The binder covers a surface built largely of strands on an RT0821/Lpp0805 family surface protein from Xanthomonadales, along with neighbouring loops and helical residues. Charged, polar and hydrophobic side chains lie close together across this patch.

Target sequence: MGNHVYKKHAKSEYEKDAAQRALNQGASGQKITWSDPRTNEAGYFVALNTKRMSDGRVCRDFRRGLSVGGESVDETTGTACKKSNGQWDVG

Starting binder, an antibody Fv: VH: QITLKESGPTLVKPTQTLTLTCTFSGFSKSSTKYGDSWIRQPPGKALEWLALIDYESASLNNPSLKSRLTVTKDTSKNQVVLTMTNMDPVDTATYYCAREDFLGALEYWGQGTLVTVSS VL: DIQMTQSPSSLSTSVGDRVTITCRASQGINFQLAWYQQKPGKAPKLLIYEASILQSGVASRFSGSGSGTDFTFTISSLQPEDVATYFCQQHFITPYTFGQGTKLEIK

All structures and outcomes here are computed, and none rests on a binding measurement. Numbering runs sequentially along each chain, without an antibody scheme. Binder residues are marked heavy-chain or light-chain.

## Design 1

Q: What follows from changing light-chain phenylalanine 31 to isoleucine and glutamine 32 to proline?

A: Predicted affinity falls sharply, so the start is kept. Light-chain Ile31 still touches target Pro37. Proline, however, loses the glutamine's hydrogen bonds to target Thr33 and Ser35 and its packing against Trp34. That loss is a plausible cause, though the edits are not tested separately.

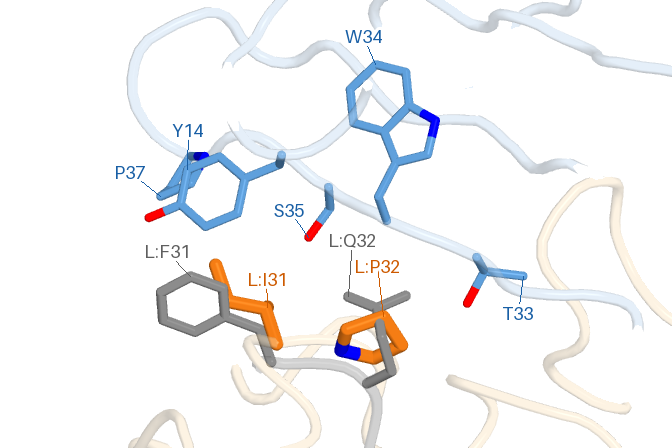
Light-chain phenylalanine 31 to isoleucine and glutamine 32 to proline, with old side chains gray, new ones orange, and target residues including Thr33, Ser35 and Pro37 blue. In every panel, a dashed line is a polar contact in that particular model; some don't hold up in repeat predictions, and the text doesn't count them.

## Design 2

Q: How does light-chain isoleucine 93 to leucine fare?

A: It underperforms the start in silico and is dropped. Isoleucine rests against target Gln30 and Ile32, while leucine reaches only Ile32. The two side chains are alike in size and hydrophobicity, so the position of the branch may matter.

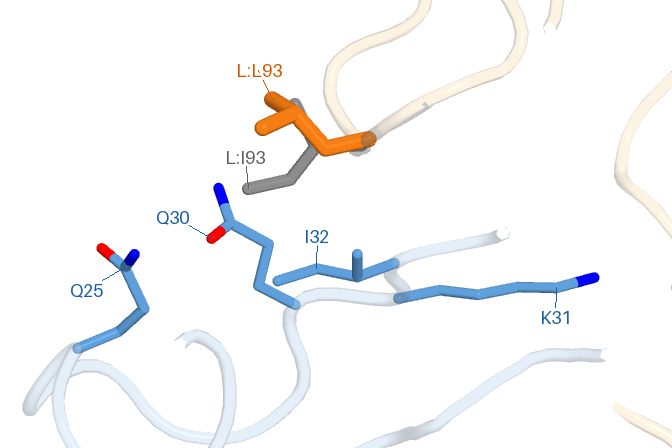
Light-chain isoleucine 93 to leucine, beside target Gln30 and Ile32.

## Design 3

Q: What does heavy-chain phenylalanine 102 to valine do?

A: Computed binding is about level, and phenylalanine stays. Its ring spreads over a patch including target Gly43, Tyr44 and Ser67. Valine retains only the Tyr44 packing, but its backbone gains a hydrogen bond to target Lys31, which may compensate.

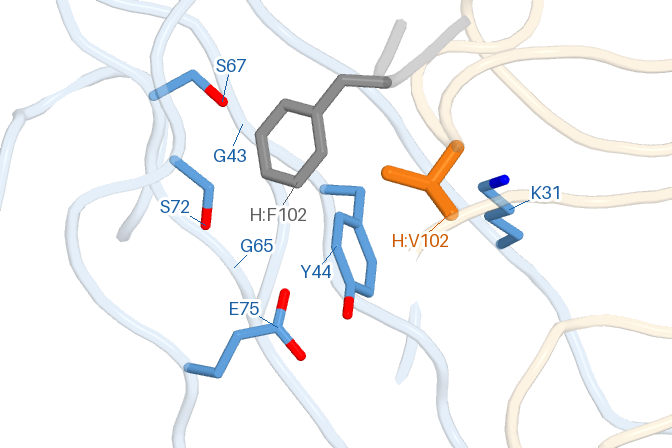
Heavy-chain phenylalanine 102 to valine, near target Lys31, Gly43, Tyr44 and Ser67.

## Design 4

Q: What is the effect of light-chain glutamine 32 to serine?

A: Computed binding goes down steeply, leaving the start as the best design so far. No reliable pose emerges, so the new contacts are unknown. Serine is polar, but it may be too short to reproduce glutamine's hydrogen bonds to target Thr33 and Ser35.

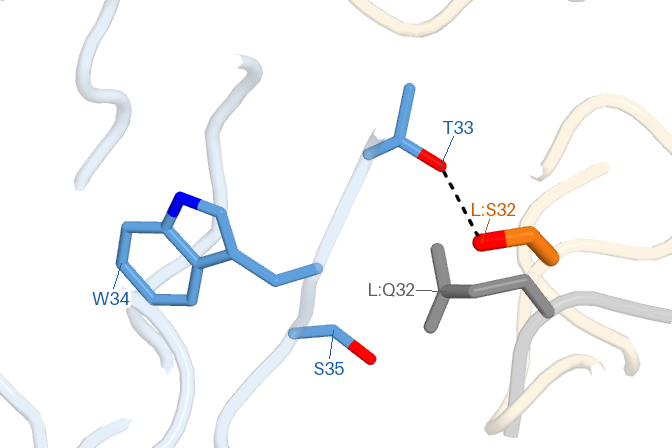
Light-chain glutamine 32 to serine, with target Thr33, Trp34 and Ser35.

## Design 5

Q: How do heavy-chain alanine 58 to isoleucine and aspartate 101 to threonine fare together?

A: Predicted affinity rises, and both edits are carried forward. Alanine only grazes target Arg63, whereas the larger isoleucine settles against target Leu48, a natural hydrophobic partner. Heavy-chain position 101 makes little contact with target Lys31 before or after. The new packing may help, but so might removing a charge, and neither edit can be credited alone.

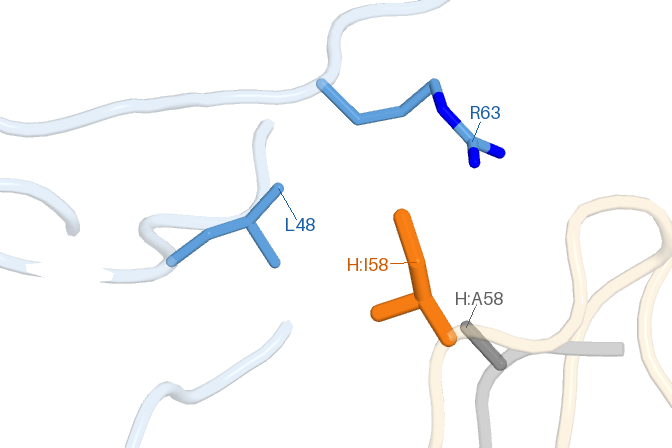
Heavy-chain alanine 58 to isoleucine, near target Leu48 and Arg63.

## Design 6

Q: What comes of heavy-chain leucine 60 to phenylalanine?

A: Predicted affinity hardly moves, so leucine remains. The ring keeps the contacts with target Gly29, Gln30 and Lys31 and adds Val46. Meanwhile, heavy-chain Ile58 leaves target Leu48, and light-chain Glu50 loses a hydrogen bond to target Ser35. Gains and losses may cancel.

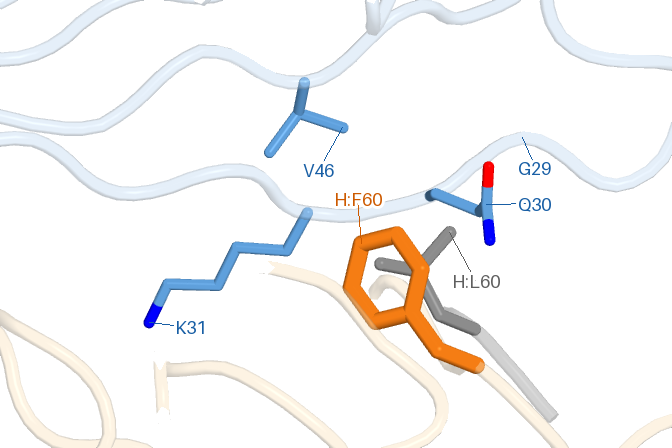
Heavy-chain leucine 60 to phenylalanine, with target Gly29, Gln30, Lys31 and Val46.

## Design 7

Q: How does heavy-chain glutamate 56 to aspartate compare with the best design so far?

A: It performs about equally in silico and is not kept. Glutamate lies against target Arg63, which the shorter aspartate scarcely reaches. With the negative charge preserved, close packing here seems to matter little.

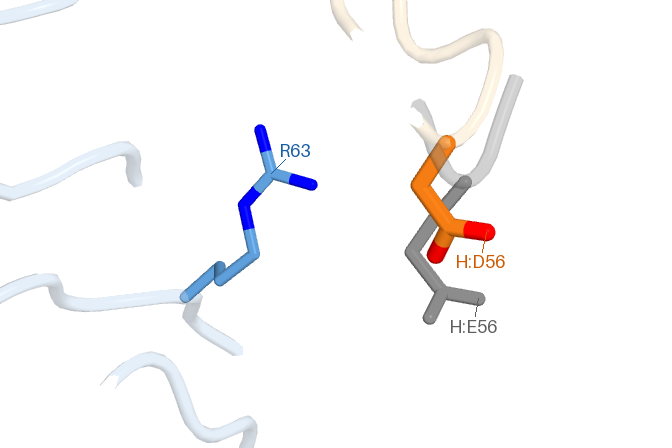
Heavy-chain glutamate 56 to aspartate, beside target Arg63.

## Design 8

Q: What happens with heavy-chain tyrosine 55 to arginine?

A: Computed binding goes up, making this the best design so far. Tyrosine lies against target Arg63 and Glu75 and hydrogen-bonds to the latter. Arginine instead forms a salt bridge with Glu75, and this charge pairing probably helps. Heavy-chain Tyr34 also gains packing against target Lys31 and Tyr44, while the backbone of heavy-chain Thr101 hydrogen-bonds to that lysine.

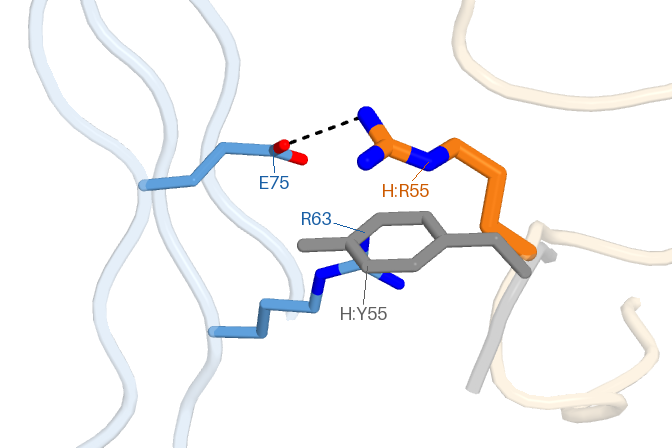
Heavy-chain tyrosine 55 to arginine, with target Arg63 and Glu75.

## Design 9

Q: What results from pairing heavy-chain tyrosine 34 to threonine with light-chain phenylalanine 92 to tryptophan?

A: The pair underperforms in silico and is discarded. Threonine makes no lasting contact where tyrosine meets target Lys31 and Tyr44, and other hydrogen bonds to that lysine disappear. Tryptophan preserves packing against target Arg21 and a backbone bond with Thr33, and adds contact with Ile32. The missing tyrosine ring is the likelier cause, though this design cannot isolate it.

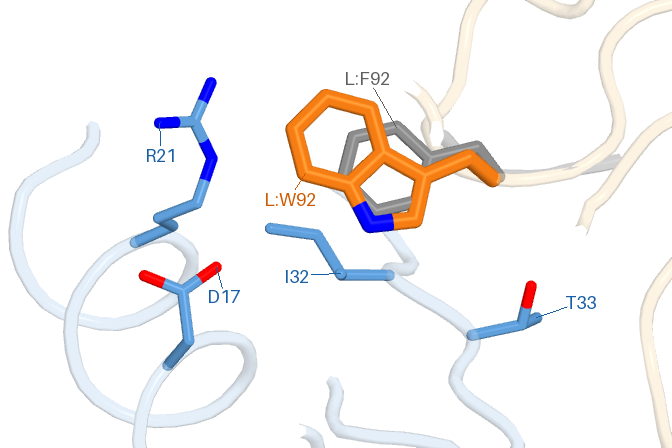
Light-chain phenylalanine 92 to tryptophan, near target Arg21, Ile32 and Thr33.

## Design 10

Q: What does heavy-chain tyrosine 34 to phenylalanine do?

A: Predicted affinity holds roughly steady, and tyrosine is retained. Phenylalanine still sits against target Lys31 and Tyr44 and also reaches Val46. This suggests that the ring matters more here than its hydroxyl.

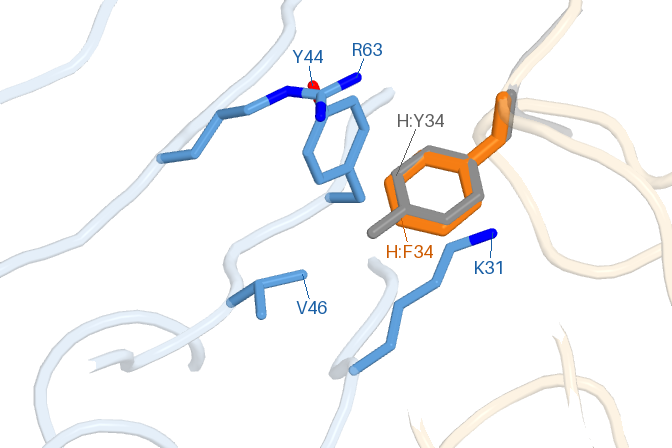
Heavy-chain tyrosine 34 to phenylalanine, among target Lys31, Tyr44 and Val46.

## Design 11

Q: How does the binder respond to heavy-chain glycine 104 to tyrosine?

A: Its predicted affinity falls, so glycine stays. Glycine only brushes target Lys31 and Thr33. Tyrosine presses against target Thr33 and Gly43 and hydrogen-bonds to the Gly43 backbone, but the binder shifts. Heavy-chain Glu100 loses its salt bridge to target Lys31, and heavy-chain Glu56 approaches the like-charged target Glu75. The added bulk appears to cost more than its contacts return.

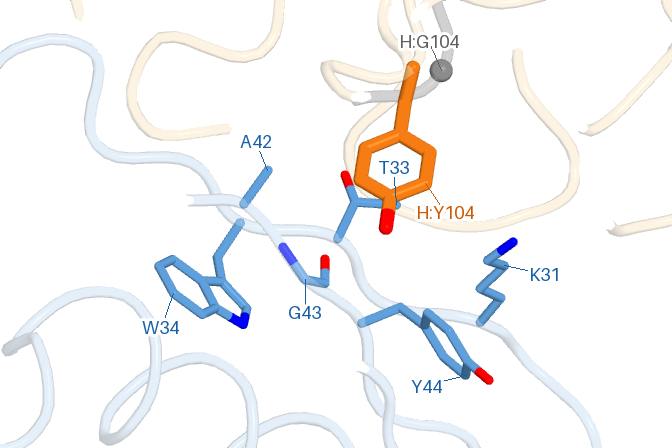
Heavy-chain glycine 104 to tyrosine, with the old binder laid onto the new pose, near target Lys31, Thr33 and Gly43.

## Design 12

Q: What follows from heavy-chain serine 31 to threonine together with arginine 55 to tyrosine?

A: Computed binding goes down, and neither edit is kept. Threonine loses serine's hydrogen bond to target Glu71. Tyrosine exchanges the salt bridge for packing and hydrogen bonds with target Arg63 and Glu75. The result agrees with the preference for arginine in design 8, although threonine may share the blame.

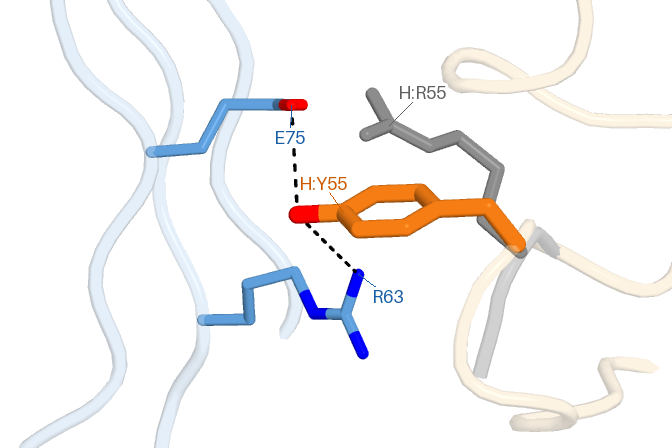
Heavy-chain arginine 55 to tyrosine, beside target Arg63 and Glu75.

## Design 13

Q: How does light-chain glutamine 32 to leucine fare?

A: It underperforms in silico by a wide margin and is dropped. Leucine keeps the packing against target Thr33 and Trp34, but its side chain cannot hydrogen-bond to Thr33 or Ser35. Taken with proline and serine, this suggests that the site needs both reach and a polar tip.

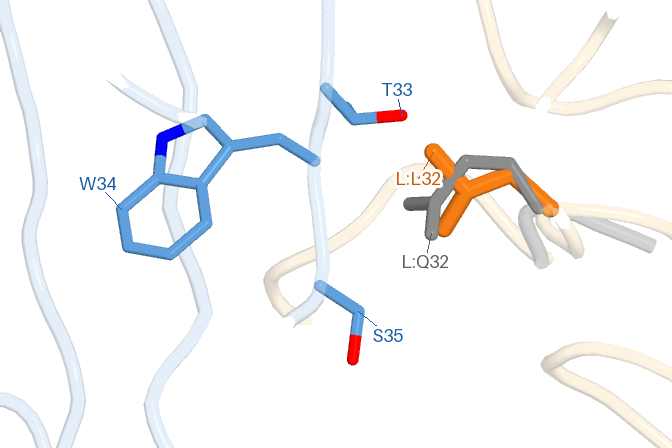
Light-chain glutamine 32 to leucine, with target Thr33, Trp34 and Ser35.

## Design 14

Q: What is the effect of light-chain threonine 94 to glutamine?

A: The edit outperforms the best design so far in silico and is carried forward. Both residues hydrogen-bond with target Gln30 and Lys31 and lie against the lysine. Glutamine actually loses a backbone-to-backbone bond with Lys31, so local contacts do not explain the gain. Distant changes may contribute: heavy-chain Ser31 engages target Ser72 and the Glu71 backbone, and heavy-chain Tyr34 hydrogen-bonds to target Arg63.

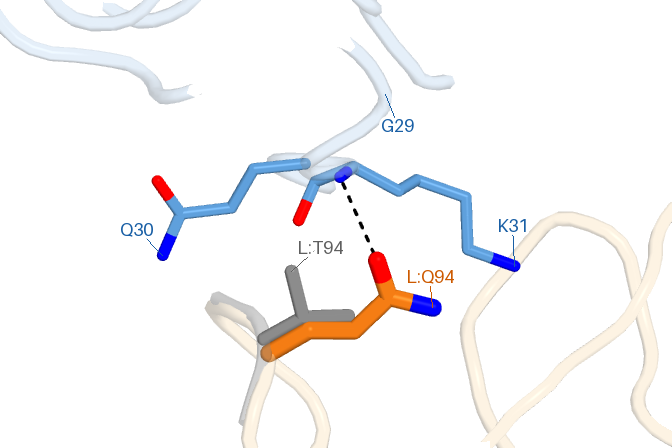
Light-chain threonine 94 to glutamine, near target Gly29, Gln30 and Lys31.

## Design 15

Q: With glutamine now beside it, what does light-chain isoleucine 93 to leucine do?

A: Predicted affinity falls, as in design 2, and isoleucine stays. This time leucine touches both target Gln30 and Ile32, just as isoleucine does, so losing Gln30 cannot explain both results. A subtler preference for isoleucine's shape is plausible.

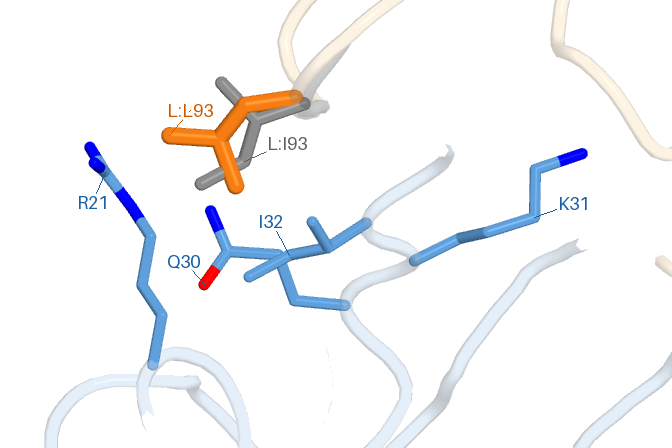
Light-chain isoleucine 93 to leucine, with target Arg21, Gln30 and Ile32.

## Design 16

Q: What comes of combining heavy-chain phenylalanine 102 to tryptophan with light-chain phenylalanine 31 to serine?

A: Computed binding goes down sharply, and both edits are set aside. Tryptophan contacts the same target residues as the ring it replaces. Serine gives up phenylalanine's packing against target Tyr14, Ser35 and Pro37, and only skims Ser35. That loss may be responsible, but a cost from the bulkier tryptophan cannot be excluded.

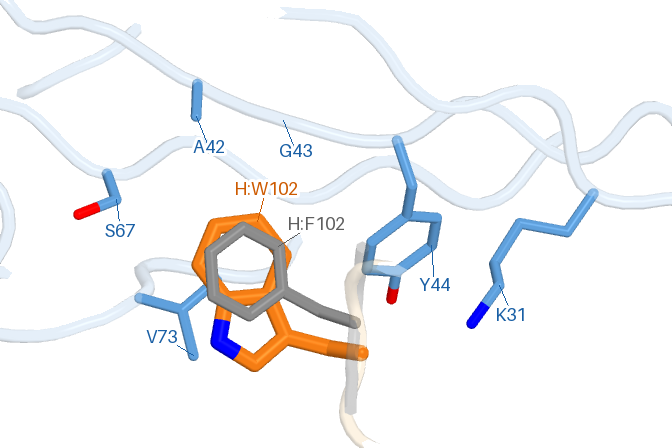
Heavy-chain phenylalanine 102 to tryptophan, among target Ala42, Gly43, Tyr44, Ser67 and Val73.

## What this target wants

Design 14 is the best overall, with predicted affinity far above the start. It carries heavy-chain tyrosine 55 to arginine, alanine 58 to isoleucine and aspartate 101 to threonine, plus light-chain threonine 94 to glutamine.

Final sequence: VH: QITLKESGPTLVKPTQTLTLTCTFSGFSKSSTKYGDSWIRQPPGKALEWLALIDRESISLNNPSLKSRLTVTKDTSKNQVVLTMTNMDPVDTATYYCARETFLGALEYWGQGTLVTVSS VL: DIQMTQSPSSLSTSVGDRVTITCRASQGINFQLAWYQQKPGKAPKLLIYEASILQSGVASRFSGSGSGTDFTFTISSLQPEDVATYFCQQHFIQPYTFGQGTKLEIK

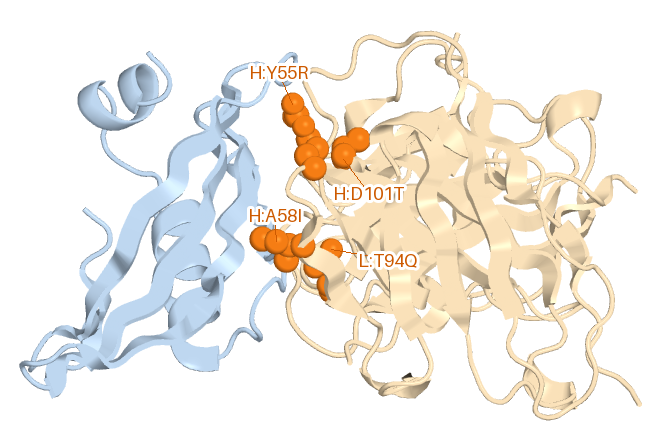
The whole final complex, with the target pale blue, the binder pale orange and side chains that differ from the start as orange spheres.

In the light chain, the predictions most clearly favor Gln32, whose long, polar side chain reaches target Thr33 and Ser35. They also prefer light-chain Ile93 against target Gln30 and Ile32, and light-chain Gln94 beside target Lys31. Light-chain His91 and Phe92 hold target Thr33 through backbone hydrogen bonds. A ring at light-chain position 31 looks useful, although it is never edited alone.

In the heavy chain, the favored design matches charges: Arg55 meets target Glu75, Asp54 meets target Arg63, and Glu100 meets target Lys31, though only the first pairing is tested directly. Heavy-chain Ile58 and Thr101 are favored as a pair, and an aromatic ring appears to suit position 34. The predictions tolerate heavy-chain Asp56, Phe60 or Val102 in the designs where they are tried.

The predictions argue against a short or nonpolar residue at light-chain position 32, leucine at light-chain position 93, and a bulky tyrosine in place of heavy-chain Gly104, where added contact comes with a shifted pose and a broken salt bridge.